We begin with a minibinder of 94 residues sitting on a bacterial pentapeptide repeat-containing protein, a family whose repeats coil into a regular, ladder-like helix of strands. Every structure and every outcome here was computed by a structure prediction model, and none has been checked at the bench.

The target's sequence was this: MDIVLQRYLAGERNFVDEEFDDMTNDLQGANLAGSDFSRTFIYANFRGANLQGVKFVHANVKTCDFTDANLRDADFSGAALDGADFVNADLTGAVFTGATVQGQCYSQGEVPGHWPGGDASS

And the starting binder's was this: SEKEIIKKYYQVKDILAKKLREFVDPLPEGNLEGQKKTFSEIVKILEENKYLFEKDEEEKEIVDFILKLKGKDLNVEELKEAMKALKYMLTKPN

The two are predicted to dock like this:
Amino acid sequence: MDIVLQRYLAGERNFVDEEFDDMTNDLQGANLAGSDFSRTFIYANFRGANLQGVKFVHANVKTCDFTDANLRDADFSGAALDGADFVNADLTGAVFTGATVQGQCYSQGEVPGHWPGGDASS
Amino acid sequence: SEKEIIKKYYQVKDILAKKLREFVDPLPEGNLEGQKKTFSEIVKILEENKYLFEKDEEEKEIVDFILKLKGKDLNVEELKEAMKALKYMLTKPN
Repeated sequence: MDIVLQRYLAGERNFVDEEFDDMTNDLQGANLAGSDFSRTFIYANFRGANLQGVKFVHANVKTCDFTDANLRDADFSGAALDGADFVNADLTGAVFTGATVQGQCYSQGEVPGHWPGGDASS
Repeated sequence: SEKEIIKKYYQVKDILAKKLREFVDPLPEGNLEGQKKTFSEIVKILEENKYLFEKDEEEKEIVDFILKLKGKDLNVEELKEAMKALKYMLTKPN
């Protein structure tokens, strides 16, 4: 069992400023709702995870896999997103203000799946 | 143009990120032959796109290290070492 999930099951929600960059972090399908990963460096498989209300503020989540994840109301403000995958993720209410991909910043209201300059609101 | 090269650079990094995830994906866990196949694909991508990684010294060193392994019959520790280097290249701070 991944150490992040063990700590969550023990009641922990605050992972701020930590590093979880082990190549083998497998959190597929994990319930981590409400956790705070602000300013972390994390490399993880989050496929199908419940990440509702999670904070990734100023986190490095480069190359993380969020495919099919529940990211409702997640906060990615200022996060580094290069190589991260959001295919089929639920981004309802998620915030990406100041998050970066390919050296470009997301503006308020923009979400992954639309390139900067695309119509993210439609 | 420089804009097209930068776009290609990030496209290749995105493809490599997907290959890195395939390598570390636990299913099938411990599948050395599958991991060798994914590594061979990474080597091919890096070889065809080497010119994109020559301006940043760390990236150049990592790519050169990985390409020296082309065609070698690597054990699991050697494959993991190469993939850790690739992970660092893809996740290092800007």

The starting design laid its first and fourth helices, with the loops that follow them, against the target. On helix 1, the binder's Tyr10 packed on the target's Gln102, Ala17 sat against Thr63 and Gly83, and Leu20 leaned on Tyr43. Arg21 did the most polar work: a salt bridge with the target's Asp85, packing on Asp65, and side-chain hydrogen bonds to the backbone of Thr63 and Gly83. Just past that helix, Val24 packed on the target's Met23 and Tyr43. On helix 4, Met83 and Lys84 rested on Met23, while Lys87 packed on Met23 and Tyr43 and hydrogen-bonded to the backbone of Asp21. Thr91 packed on Phe41, Lys62 and Thr63, and its backbone bonded to Asn60. In the tail, Lys92 bonded to Lys62 through its backbone, and Asn94 hydrogen-bonded to Lys62 too. That was the first running best. As each variant comes up, try to call it before the outcome arrives.

The first variant was R21Q + M83I. Arg21 held the salt bridge and hydrogen bonds just described, and Met83, on helix 4, packed on the target's Met23. The pair is expected to reduce affinity by a large margin, so the running best stayed as it was. The model could not place the new side chains reliably. A likely factor is charge: Gln is polar but neutral, so it cannot form a salt bridge with the target's Asp85.

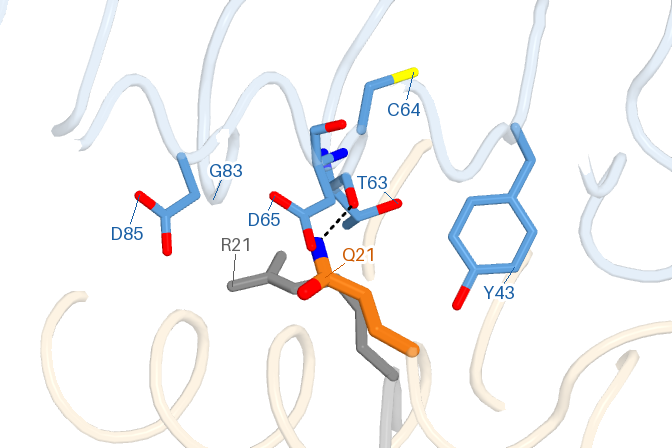
Close-up of R21Q, with the old side chain in gray, the new one in orange and the target's Tyr43, Thr63, Cys64, Asp65, Gly83 and Asp85 in blue. Dashes in these pictures mark polar contacts in a single prediction; the description keeps to bonds found in a majority of the models.

Next came L20S + P93S. Leu20 packed on the target's Tyr43 from helix 1, and Pro93, in the closing loop, made only slight contact with Lys62. This variant fell far behind in the prediction, and the running best was kept. Again no dependable placement emerged. Ser is small and polar, which probably suits the ring of Tyr43 less well than Leu does, though the pair was never split.

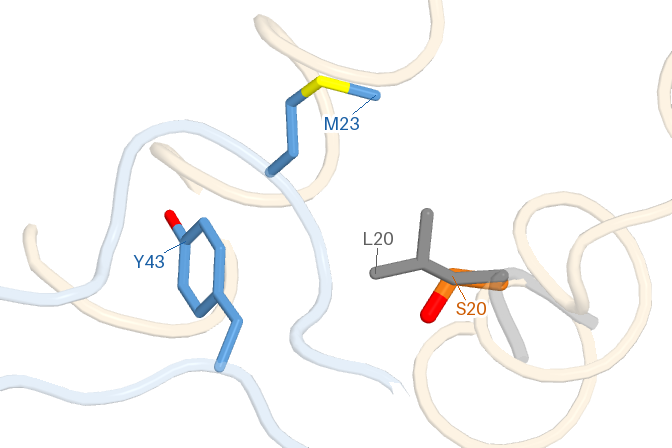
Close-up of L20S, showing the target's Met23 and Tyr43.

The third variant, I6E + Y9L, changed two helix 1 residues that had no steady contact with the target. It came out ahead in the prediction and became the running best, with both substitutions carried forward. Glu6 now packed on the target's Trp115, and its backbone hydrogen-bonded to Gln102; Leu9 only brushed Gln102. The neighboring Tyr10 shifted its packing from Gln102 to Val101 and Trp115 and gained a backbone hydrogen bond to Gln102. The gain may come largely from this fuller contact around Trp115, but the two substitutions cannot be credited separately.

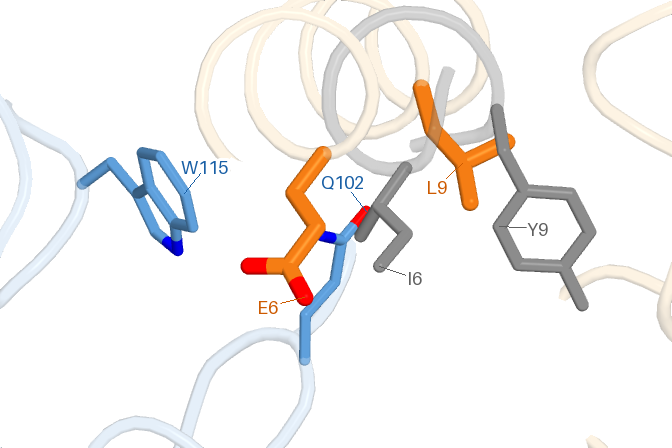
Close-up of I6E and Y9L, showing the target's Gln102 and Trp115.

Then D25N + L90F. Asp25, in the loop after helix 1, made slight contact with the target's Met23; Leu90, on helix 4, lightly touched Lys62 and Thr63. The model called a large predicted loss, and the running best did not move. Neither new side chain settled into a pose worth trusting. Such light contacts do not explain so big a drop.

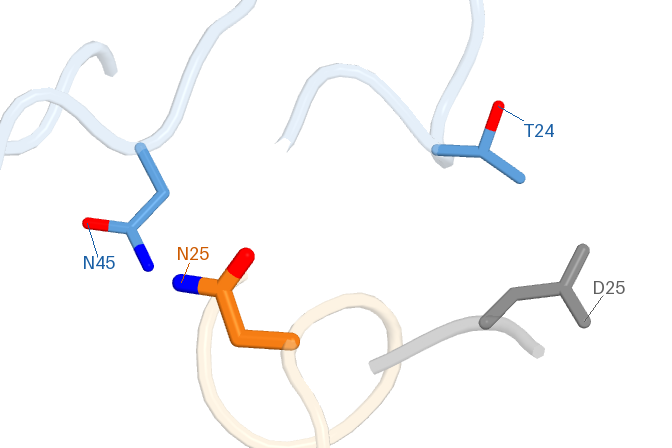
Close-up of D25N, the variant laid onto the earlier design's pose, showing the target's Thr24 and Asn45.

Y10L + L20M followed. Tyr10 now packed on the target's Val101 and Trp115 and bonded to Gln102 through its backbone, while Leu20 packed on Tyr43. The variant underperformed in silico, a plain loss rather than a large one, and was set aside. Leu10 still packed on Val101 and Trp115, and on Gln102 as well, but the backbone hydrogen bond was gone. Met20 reached Met23, Tyr43 and Thr63, and Arg21 gained a salt bridge with Asp65. Against that, Glu6 lost its packing on Trp115 and Ala17 its packing on Gly83. Leu keeps the greasy character of Tyr but not its aromatic ring, which may be part of the cost.

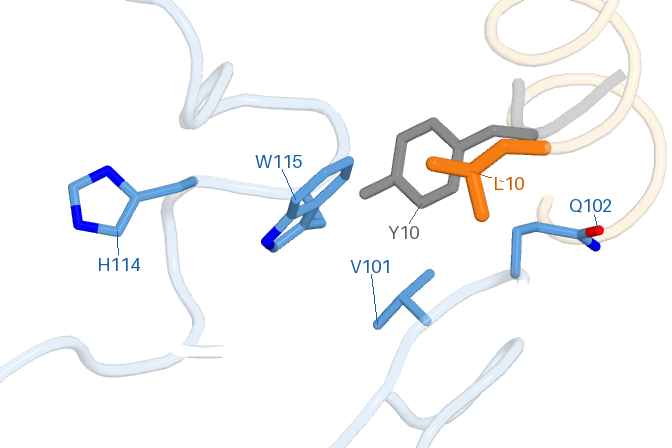
Close-up of Y10L, showing the target's Val101, Gln102, His114 and Trp115.

The next variant was M83W + N94E. In the running best, Met83 only grazed the target's Met23, and Asn94, in the tail, hydrogen-bonded to Lys62. The pair came out behind in the prediction, so the running best held. Trp83 packed on Tyr43, and Glu94 formed a salt bridge with Lys62, yet Glu94 also sat close to Asp82, and Glu6 lost its packing on Trp115. The like charges of Glu94 and Asp82 probably offset some of what the new salt bridge offered.

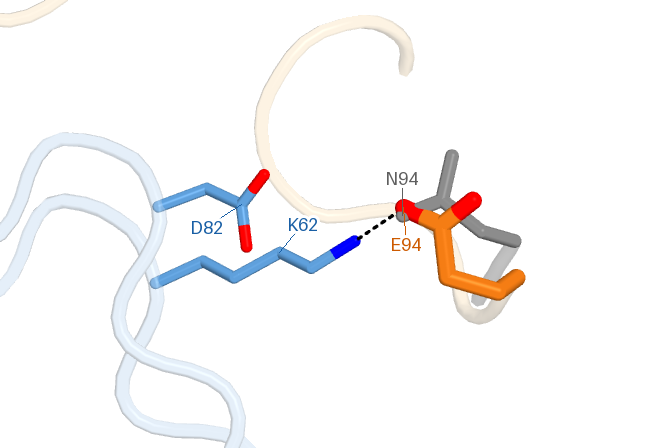
Close-up of N94E, showing the target's Lys62 and Asp82.

Y10A + L90H came after that. Tyr10 had its packing on Val101 and Trp115 and its backbone bond to Gln102; Leu90 had its light touch on Lys62 and Thr63. Affinity is expected to drop sharply, and the running best was retained. The model gave no settled arrangement for either residue. Ala is far smaller than Tyr, so it would probably leave much of the surface by Trp115 uncovered, but His90 may share the blame.

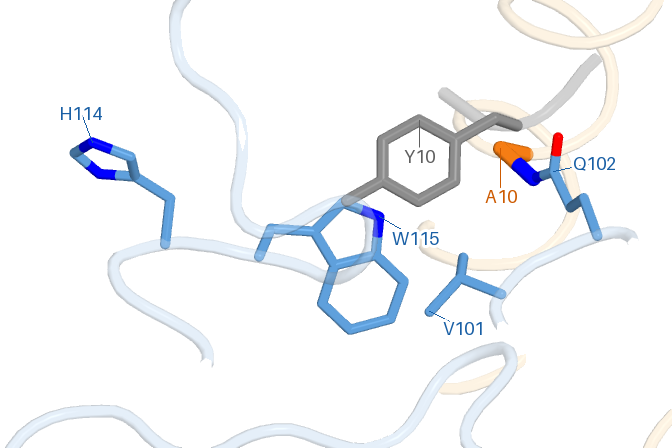
Close-up of Y10A, showing the target's Val101, Gln102, His114 and Trp115.

With A17L + D25N, a small residue on helix 1, packed on the target's Thr63 and Gly83, was enlarged, and Asp25, beside Met23, lost its charge. A large predicted loss followed, leaving the running best in place. The new side chains could not be placed with confidence. Leu is bulkier than Ala, and there may be little room for it against Thr63 and Gly83.

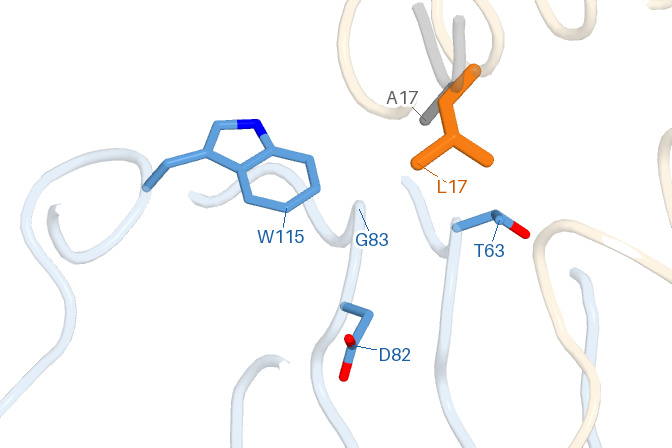
Close-up of A17L, showing the target's Thr63, Asp82, Gly83 and Trp115.

Y10V + L20V trimmed two helix 1 residues at once: Tyr10, on the target's Val101 and Trp115 with its backbone bond to Gln102, and Leu20, on Tyr43. This variant trailed the running best by a wide margin in silico and was dropped. No firm pose came back for either Val. Both replacements are nonpolar but smaller, so lost coverage is a reasonable inference.

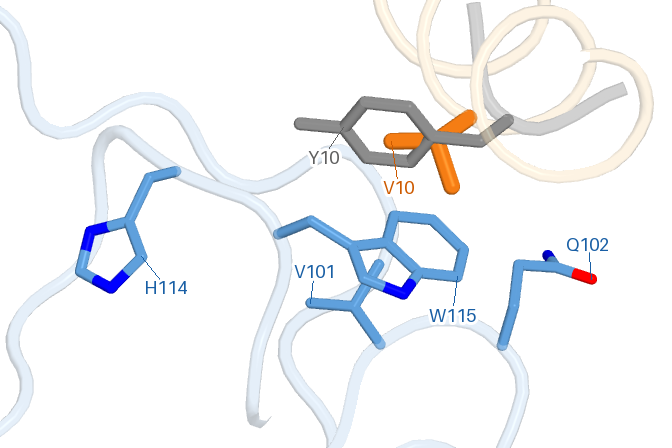
Close-up of Y10V, showing the target's Val101, Gln102, His114 and Trp115.

R21D + L90I returned to the arginine, with its salt bridge to Asp85, its packing on Asp65 and its bonds to the backbone of Thr63 and Gly83. Leu90 still lightly touched Lys62 and Thr63. The variant is expected to reduce affinity greatly, and the running best stood. The model did not commit to a placement. Asp21 would put a negative charge near the target's Asp65 and Asp85, and repulsion there is the likeliest culprit.

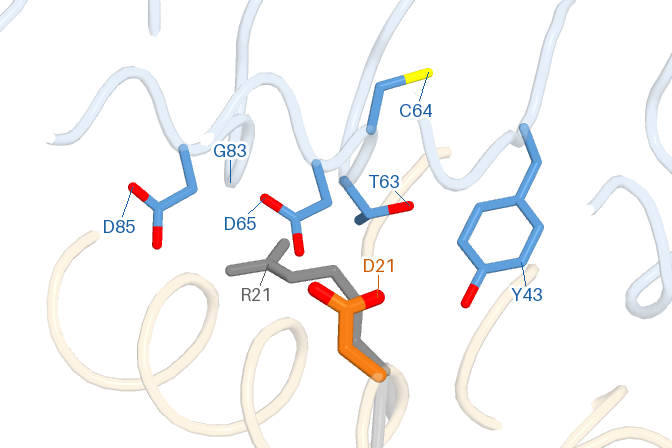
Close-up of R21D, the variant laid onto the earlier design's pose, showing the target's Tyr43, Thr63, Cys64, Asp65, Gly83 and Asp85.

K7L + L90Q came next. Lys7, near the start of helix 1, packed on the target's Trp115, and Leu90 made its usual faint contact with Lys62 and Thr63. The prediction put this variant far behind, and the running best remained. Neither new residue was placed reliably. Leu could in principle pack on a Trp, so the contacts leave the size of this loss unexplained.

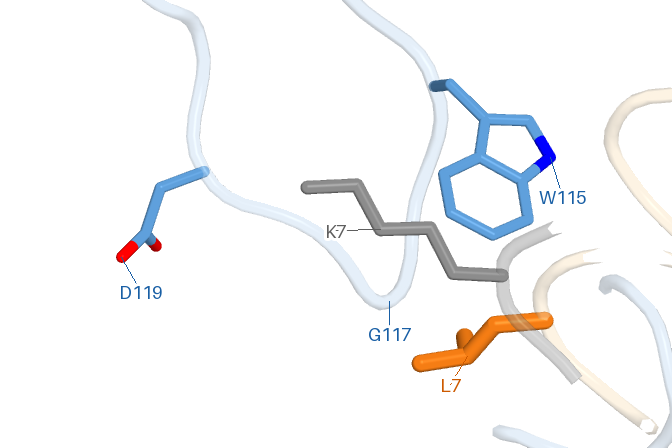
Close-up of K7L, showing the target's Trp115, Gly117 and Asp119.

Then L9V + A17G. Leu9, itself a recent arrival, just brushed the target's Gln102, and Ala17 packed on Thr63 and Gly83. The outcome was a plain predicted loss, with the running best unchanged. Val9 brushed Gln102 much as Leu9 had, while Gly17 kept only a faint touch on Thr63, and Tyr10 lost its backbone bond to Gln102. Gly has no side chain to pack with, which probably accounts for the thinner contact at position 17.

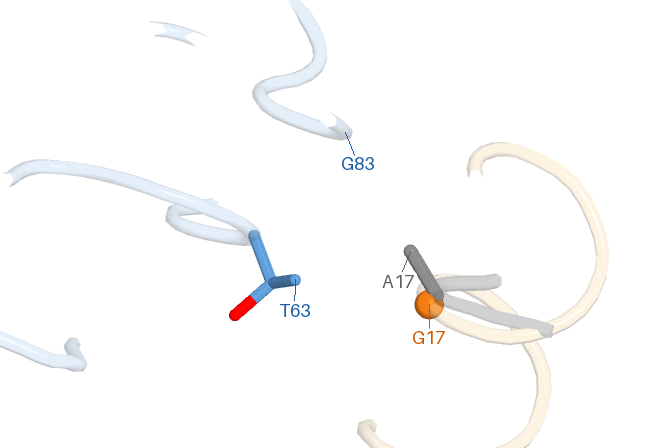
Close-up of A17G, showing the target's Thr63 and Gly83.

D14E + D25I was next. Asp14, on helix 1, made slight contact with the target's Gly83, and Asp25 made slight contact with Met23. This variant outperformed the running best in silico and replaced it, so both substitutions were carried forward. Glu14 now hydrogen-bonded to the backbone of Gly83 through its side chain, Ile25 packed on Met23 and Thr24, and Lys87 gained a salt bridge with Asp21. A longer acid at 14 and a nonpolar side chain beside Met23 both look helpful, though their shares cannot be separated.

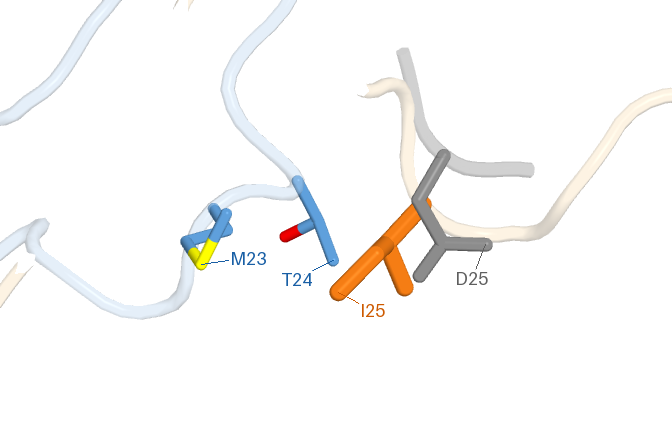
Close-up of D25I, showing the target's Met23 and Thr24.

I25L + K84R tested close relatives of what was there. Ile25 packed on the target's Met23 and Thr24, and Lys84, on helix 4, packed on Met23. The prediction saw practically no difference, and the running best was left as it was. Leu25 touched the same two residues, and Arg84 still packed on Met23. That fits the chemistry: one swap kept a nonpolar side chain of equal size, the other a positive charge.

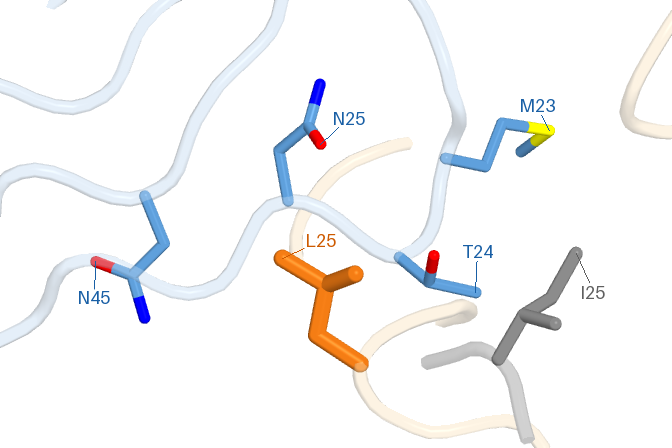
Close-up of I25L, the old binder laid onto the new pose, showing the target's Met23, Thr24, Asn25 and Asn45.

L9I + K87A was the next variant. Leu9 grazed the target's Gln102. Lys87 packed on Asp21, Met23 and Tyr43, with a salt bridge to Asp21 and a hydrogen bond to its backbone. A large loss was predicted, and the running best survived. Ile9 did pack on Gln102, as Tyr10 now did, but Glu6 and Tyr10 both lost their backbone bonds to it. Ala87 kept only Met23, and Leu20 lost its packing on Thr63. Ala has no charge to pair with Asp21, which probably contributed.

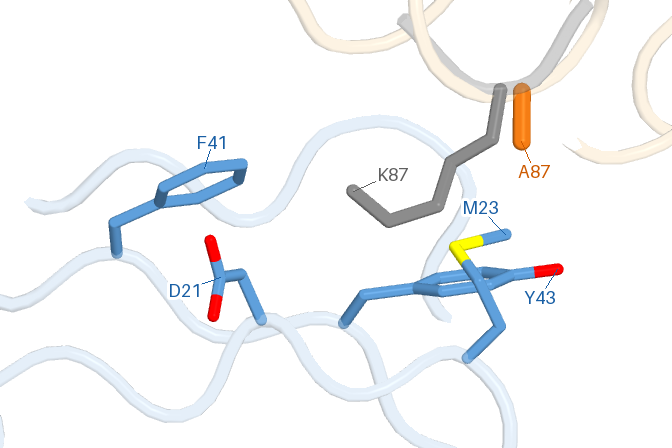
Close-up of K87A, showing the target's Asp21, Met23, Phe41 and Tyr43.

The last variant was L20A + L90I. Leu20 by now packed on the target's Tyr43 and Thr63, and Leu90 lightly touched Lys62 and Thr63. It fell well short of the running best in the prediction and was not kept. The model offered no confident placement for either residue. Ala is nonpolar like Leu but much smaller, so lost packing on Tyr43 is a fair guess.

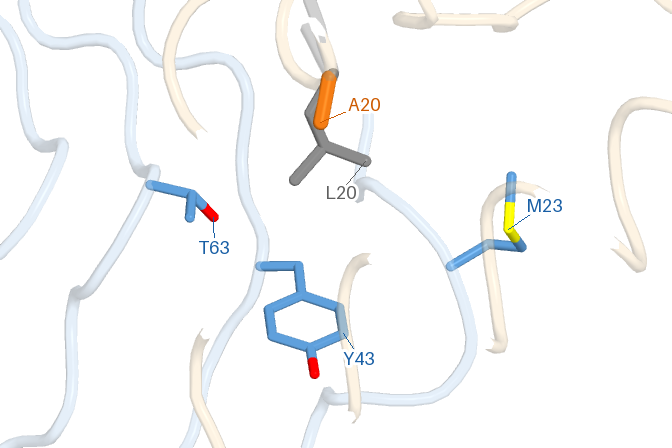
Close-up of L20A, showing the target's Met23, Tyr43 and Thr63.

The overall best was therefore the variant that brought in D14E + D25I on top of I6E + Y9L, and it carries a large predicted gain over the starting design: SEKEIEKKLYQVKEILAKKLREFVIPLPEGNLEGQKKTFSEIVKILEENKYLFEKDEEEKEIVDFILKLKGKDLNVEELKEAMKALKYMLTKPN

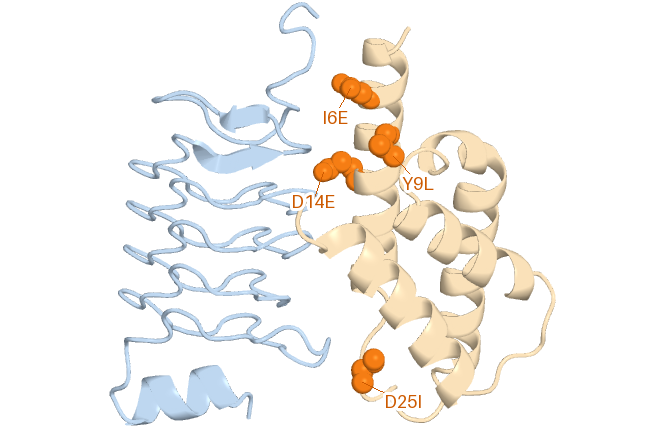
The whole final complex, with the target in pale blue, the binder in pale orange and the side chains that differ from the start as orange spheres.

So what does this target want from a binder, as far as the predictions go? Near the target's Val101, Gln102 and Trp115, they favor a large aromatic residue at position 10: Leu, Ala and Val all came out behind, each alongside another substitution. Glu6 and Lys7 add packing on Trp115 there. Position 17 seems to want something small but not absent, since Ala beat both Leu and Gly in paired tests. At position 20, a full-sized nonpolar side chain suits Tyr43; Ser, Val and Ala went with large losses, and Met with a milder one.

Charge matters just as much. Position 21 favors Arg, facing the target's Asp65 and Asp85, and neither a neutral nor an acidic replacement held up. Lys87 appears to play a similar part against Asp21. An acid can still work where it meets a backbone, as Glu14 does at Gly83, but a negative charge near Asp82 looks risky. Beside Met23, position 25 favors Ile or Leu over Asp, while Asn appeared only in variants that lost heavily.

Leu90 deserves caution. Every variant that changed it fell far behind, yet it barely meets the target and always changed with a partner, so the predictions favor leaving it alone without showing why.